The target was ferrous iron transport protein A from Desulfovibrionaceae.

Target sequence: MSFRKTLRTVGAGENAFVVAVDAGWKARTRLESLGIIPGVEIDVLNNGGGPLIVSVGEGRIMVERGIAEKVLVA

Starting minibinder sequence: SKKLRKKRKKALKKAGKEAKKAHKDFESGKISFDENLAAGERFAEAFHKLIAPKYKASKRFLKAVAEAIVEDPDLVDLLIRLQ

Computed backbone of the complex, before any changes:
């Protein structure tokens, strides 16, 4: 079991809260523009090995697995 | 402001030390699960005040962070370090 939980590990049909974005400023800024910021709830719609499909607010967005690994969740 | 953020970060570190002590006390039987969870909730409140001071924390968010802290107290150090 990982000692840090990331968006990459959240299964389809599950949800989690963003607690931090551990990424460089470019990736962080892009994620923030999509609504992925600390305090936000993310619903994971698909996580079958390719990019994650997630619901944030009323929007659906695609998150690459490498980027999802930088989004810490609880 | 820089001064207010420093104060909040100091409060977060203090709440973090209390949460880690509570975890040890819970494992040794000195306190109840609810007392351990309460320390996690105080950390979650301090955390939210640092990351989003202008917004009310949802009860669901605070509980999620507190439960994560109770399950993995090393998360305290990680969240503090990333601030």
């Amino acid at each position: 079991m990982s000692f840090r939980k990331t968006l990459r590990t959240v299964g389809a049909g599950e949800n989690a809260f963003v607690v931090a974005v551990d990424a460089g400023w470019k990736a962080r800024t892009r994620l923030e523009s999509l609504g992925i910021i600390p305090g936000v709830e993310i619903d994971v719609l698909n996580n079958g090995g390719g990019p994650l499909i997630v619901s944030v607010g009323e929007g659906r967005i695609m998150v690459e697995r490498g980027i999802a690994e930088k989004v810490l969740v609880a | 402001s820089k001064k207010l953020r420093k104060k909040r970060k100091k409060a977060l570190k203090k709440a973090g030390k209390e949460a880690k002590k509570a975890h040890k006390d819970f494992e040794s039987g000195k306190i109840s699960f609810d007392e351990n969870l309460a320390a996690g909730e105080r950390f979650a409140e301090a955390f939210h005040k640092l990351i989003a001071p202008k917004y009310k924390a949802s009860k669901r968010f605070l509980k999620a962070v507190a439960e994560a802290i109770v399950e993995d107290p090393d998360l305290v150090d990680l969240l503090i370090r990333l601030q």

All complex structures, and the effects on binding inferred from them, were computed rather than measured.

The first candidate combined F61S, A64Y and D72V, and ranked far worse than the starting design, which served as the initial reference. In helix 3 of the binder, Phe61 had rested against target Phe17 and Gly39, and Ala64 against the same Phe17, while loop residue Asp72 only grazed target Phe3. The mutant could not be placed reliably on the target. Removing one aromatic ring and adding another a turn away may have spoiled the fit, but no single mutation could be blamed.

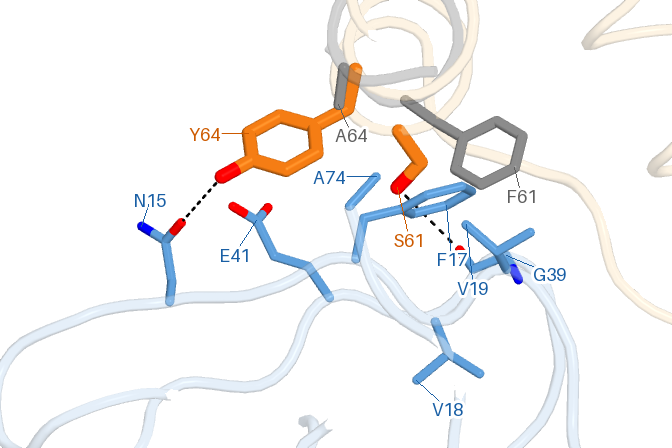
F61S and A64Y near target Phe17 and Gly39, with old side chains in gray, new ones in orange and target residues in blue. Throughout, dashed lines are the polar contacts of just the one model drawn; only those that persist from model to model count as bonds in the text.

Together, I51V, A68I and D72E gave a poorer predicted binder. Position 51 in helix 2 kept its contact with target Pro38. Ile68 in helix 3 packed against target Phe3 and Ala74, where alanine had only brushed Ala74, and Glu72 lay against target Ser2 and Phe3. Elsewhere, the backbone of binder Leu82 gained a hydrogen bond to target Arg28, but binder Leu78 lost contact with target Leu72. The added contacts may therefore have come at the cost of how helix 4 was seated.

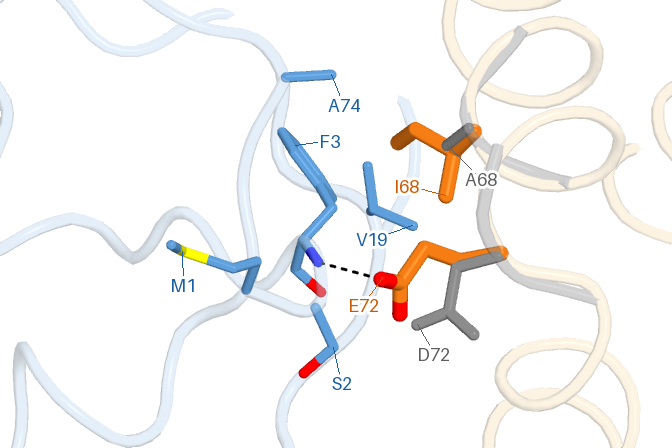
D72E and A68I near target Ser2, Phe3 and Ala74, with the old binder superimposed on the new pose.

R60H, in helix 3, was expected to reduce affinity sharply. Binder Arg60 had both packed against target Phe17 and formed a salt bridge with target Glu41, whereas the histidine variant had no dependable binding mode. Histidine is shorter and mostly uncharged at neutral pH, so it probably could not supply the reach or the charge that the glutamate favored.

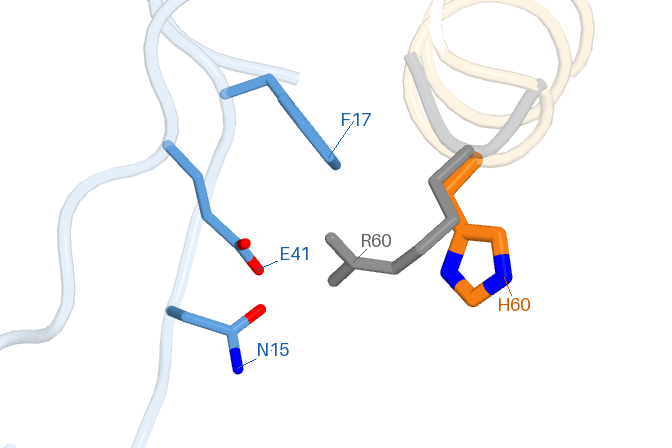
R60H beside target Asn15, Phe17 and Glu41.

With R60K at the same position, predicted affinity was lower than that of the reference. Lysine preserved both the packing against target Phe17 and the salt bridge to Glu41, and binder Asp72 gained a contact with target Ser2. The contacts alone thus did not explain the decline. Possibly the flat guanidinium group of arginine suited a site between a ring and a carboxylate better than the compact amine of lysine did.

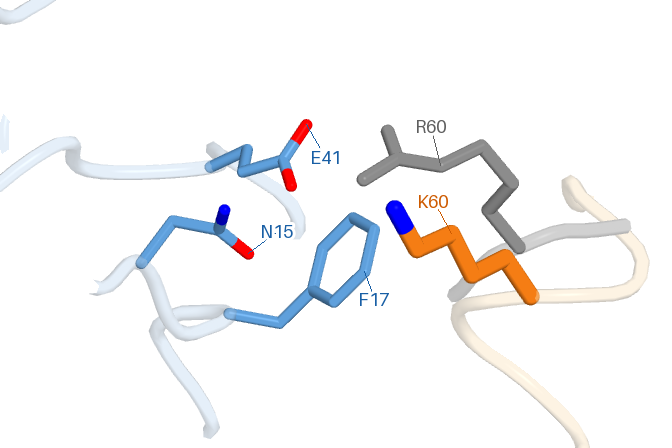
R60K with target Phe17 and Glu41.

F47Y, in helix 2, was predicted to be strongly beneficial. Phenylalanine had packed against target Val19, and tyrosine kept this contact while adding a hydrogen bond to the backbone of that strand residue. Since the side chains differ only by a hydroxyl, the gain most likely came from satisfying a backbone polar group without giving up the ring's packing. This candidate became the reference.

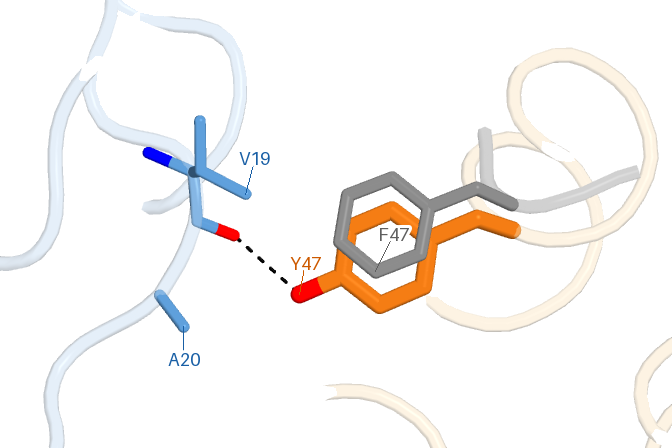
F47Y next to target Val19 and Ala20.

Introduced into this new reference, A64W ranked far worse. The small Ala64 in helix 3 had sat against target Ala74, and with tryptophan in its place no trustworthy complex emerged. The helix probably approached the target's strands too closely here to admit an indole ring.

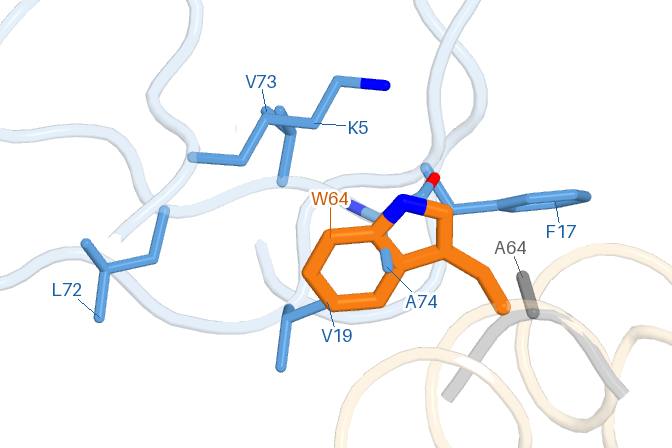
A64W overlaid on the earlier design's pose, among target Phe17, Val19, Leu72 and Ala74.

The F61K candidate was a much poorer predicted binder. The ring of Phe61 had covered target Phe17 and Gly39, and the lysine variant could not be positioned with confidence. Glycine, lacking a side chain, leaves a flat patch that a ring can cover well. A flexible, charged lysine would presumably fill this space poorly and be costly to remove from water.

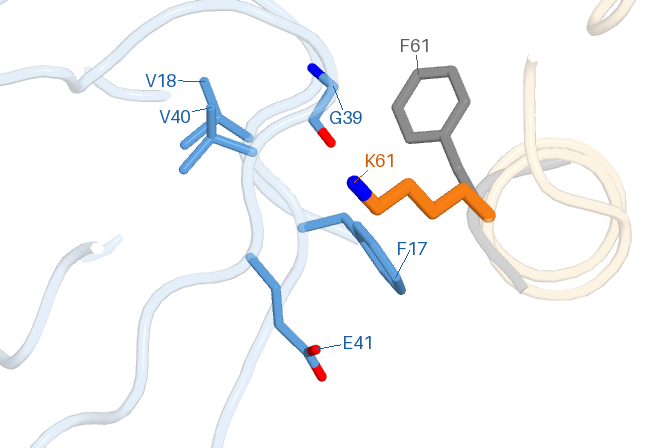
F61K superimposed on the earlier design's pose, near target Phe17, Gly39 and Glu41.

The three mutations Y47M, I51M and L78M were predicted to be neutral as a set. Met47 still touched target Val19 but lacked the backbone hydrogen bond, Met51 reached target Ala20 in addition to Pro38, and Met78 in helix 4 met target Leu72 as leucine had. Binder His48 also gained packing and a hydrogen bond to the backbone of target Pro38, and binder Tyr55 came against target Ile37. These additions may have offset the lost bond. The reference, with Tyr47, was retained.

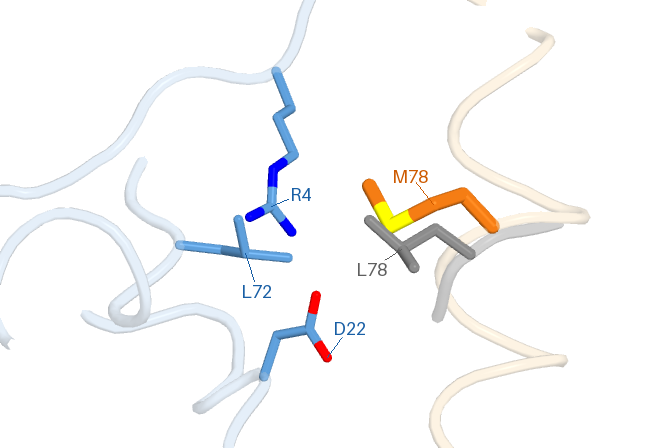
L78M near target Arg4, Asp22 and Leu72.

Predicted affinity was far lower for the candidate carrying I51L, R60E and L82F. Leu51 stayed on target Pro38, and Phe82 in helix 4 touched target Ala20 and Leu72 as well as the Asp22 that leucine had contacted. Glu60 remained against target Phe17, but the salt bridge to Glu41 was gone. Placing a negative charge near that glutamate was the likeliest cause, consistent with the other substitutions of Arg60, although this candidate did not isolate it.

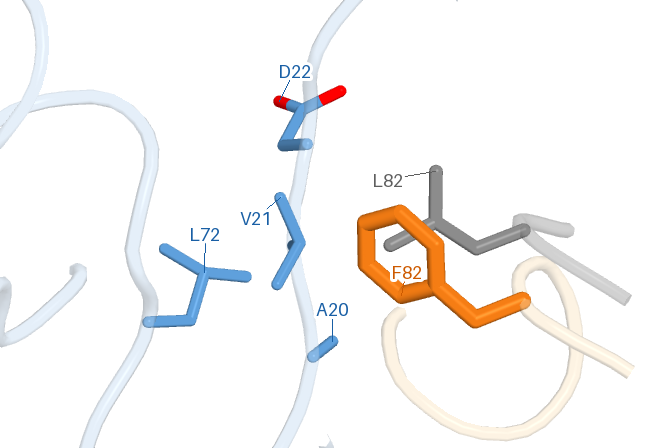
L82F beside target Ala20, Asp22 and Leu72.

D74N, in helix 4, was expected to enhance affinity. Binder Asp74 had made no persistent contact with the target, whereas asparagine formed a hydrogen bond to the backbone of target Met1 and packed against Ser2. Binder Asp72 also settled against target Phe3. An amide can donate a hydrogen bond where a carboxylate cannot, which may have helped engage the target's N-terminal loop. The mutation was carried forward alongside F47Y.

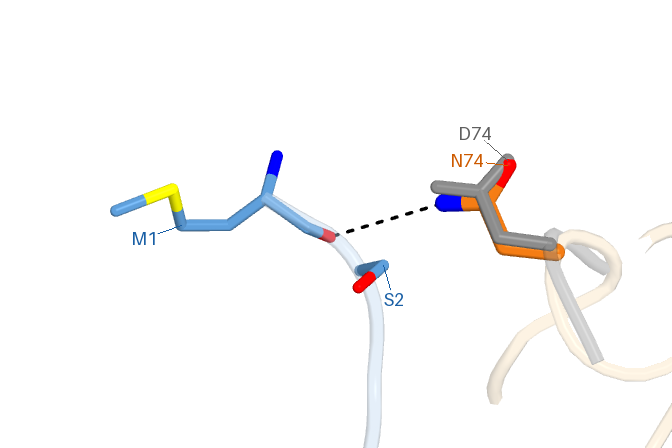
D74N with target Met1 and Ser2.

On that background, F61Y was predicted to be strongly deleterious. Tyrosine lay against target Phe17 and Gly39 just as phenylalanine had, so the contacts offered no direct explanation. One possibility was that the hydroxyl entered a snug site with no partner to replace water. The same chemical change had been favorable at binder position 47, where it did bring a new hydrogen bond.

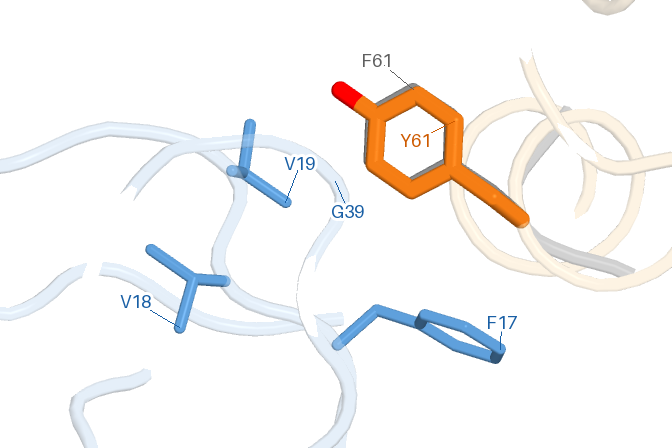
F61Y near target Phe17, Val18, Val19 and Gly39.

V65L left predicted affinity essentially unchanged. In helix 3, Val65 had only skimmed target Val19 and Ala74, and the longer leucine made fuller contact with Val19. There appeared to be room for the extra carbon but little reward for it, and the mutation was not adopted.

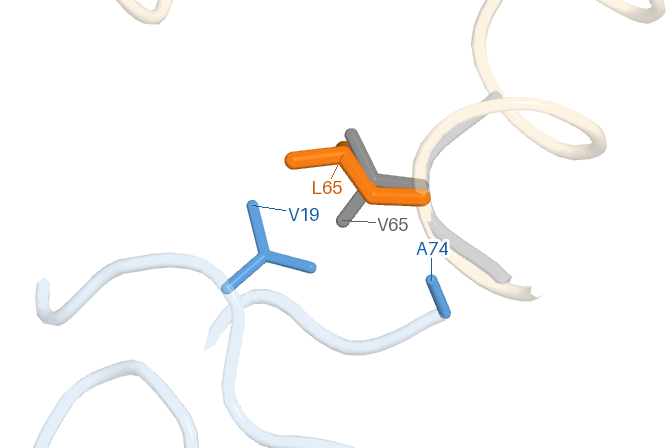
V65L beside target Val19 and Ala74.

A candidate with F61T, A64Y and L82R ranked far below the reference. Before mutation, Phe61 had contacted target Phe17 and Gly39, Ala64 target Phe17 and Ala74, and Leu82 target Asp22. Arginine might in principle pair with that aspartate, but no reliable complex was obtained to show it. The result agreed with the sensitivity of binder positions 61 and 64 to single mutations, and left the effect of L82R unresolved.

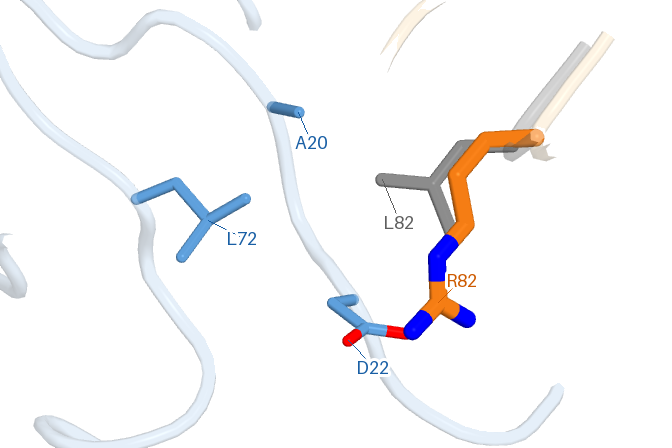
L82R overlaid on the earlier design's pose, near target Ala20, Asp22 and Leu72.

Combining A52V, D72H and N74D produced a better predicted binder. In a binder loop, Val52 packed against target Pro38, where alanine had made no lasting contact. His72 stayed against target Phe3 but lost the hydrogen bond that Asp72 had made to its backbone. The restored Asp74 bonded to that Phe3 backbone, instead of the Met1 backbone used by asparagine, and packed against both Ser2 and Phe3. The preferred residue at position 74 thus seemed to depend on its neighbors. Either the added nonpolar contact or the rearrangement around Phe3 could have supplied the gain, and all three mutations passed into the new reference.

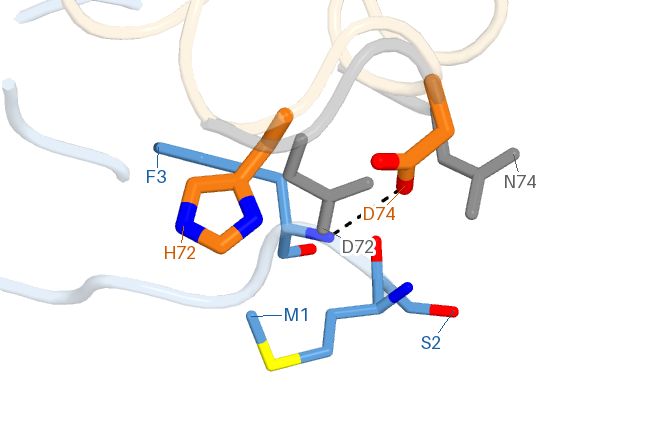
N74D and D72H along target Met1, Ser2 and Phe3.

I51L on its own ranked about level with this reference and was not kept. Leucine packed against target Pro38 as isoleucine had, suggesting that this helix 2 site accepted either branching pattern in a nonpolar side chain of this size. It also made I51L an unlikely cause of the earlier decline with R60E and L82F, although the background differed.

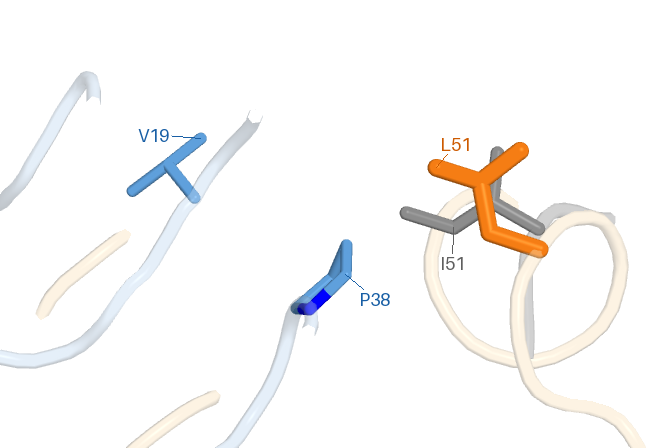
I51L next to target Val19 and Pro38.

R60I, A64M and L75M were jointly expected to reduce affinity greatly. In the reference, Arg60 had engaged target Phe17 and Glu41, Ala64 had fitted against target Phe17 and Ala74, and Leu75 in helix 4 had rested on target Phe3. The mutant's placement was too uncertain to assign contacts. Isoleucine cannot form a salt bridge, and methionine may have crowded position 64, but the separate contributions remained unknown.

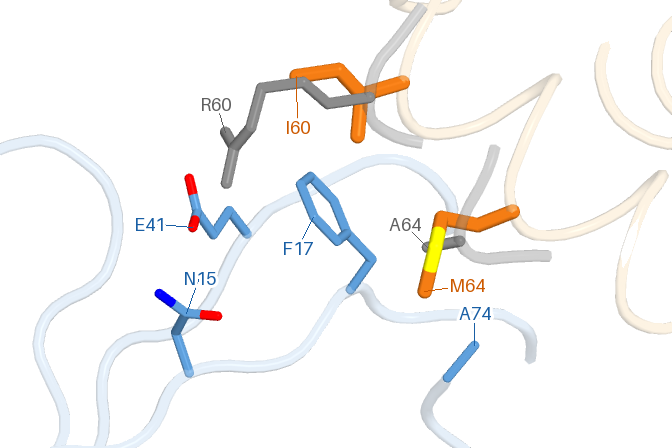
R60I and A64M near target Phe17, Glu41 and Ala74.

The best design overall was the reference formed by A52V, D72H and N74D. Because position 74 had returned to aspartate, it differed from the start only by F47Y, A52V and D72H. It ranked far better than the starting design, and its interface was predicted with confidence.

Final minibinder sequence: SKKLRKKRKKALKKAGKEAKKAHKDFESGKISFDENLAAGERFAEAYHKLIVPKYKASKRFLKAVAEAIVEHPDLVDLLIRLQ

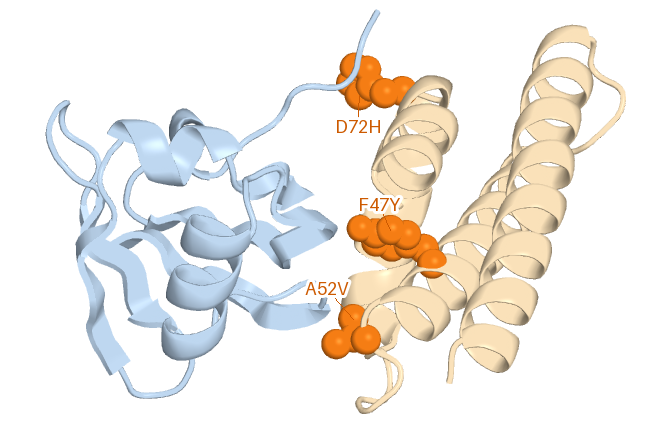
The whole final complex, with the target in pale blue, the binder in pale orange and side chains that differ from the start as orange spheres.

Taken together, the predictions favored a binder that fitted closely over the target's strands around Phe17 and Val19. On helix 3, this meant arginine at position 60 to pair with target Glu41, phenylalanine at 61 over target Phe17 and Gly39, and a small alanine at 64. On helix 2, tyrosine at 47, which both packed against target Val19 and bonded to its backbone, gave the largest predicted gain from a single mutation.

Around this center, the favored design placed aliphatic side chains at 51 and 52 against target Pro38, and leucines at 78, 79 and 82 against target Leu72, Val19 and Asp22, respectively. Binder His72 and Leu75 contacted target Phe3, while position 74 was best served by a polar side chain bonded to the backbone of the target's N-terminal loop. The predictions argued against replacing binder Arg60, even with lysine, adding a charge or a hydroxyl at 61, or putting bulk at 64, and extra contacts elsewhere did not by themselves ensure higher predicted affinity.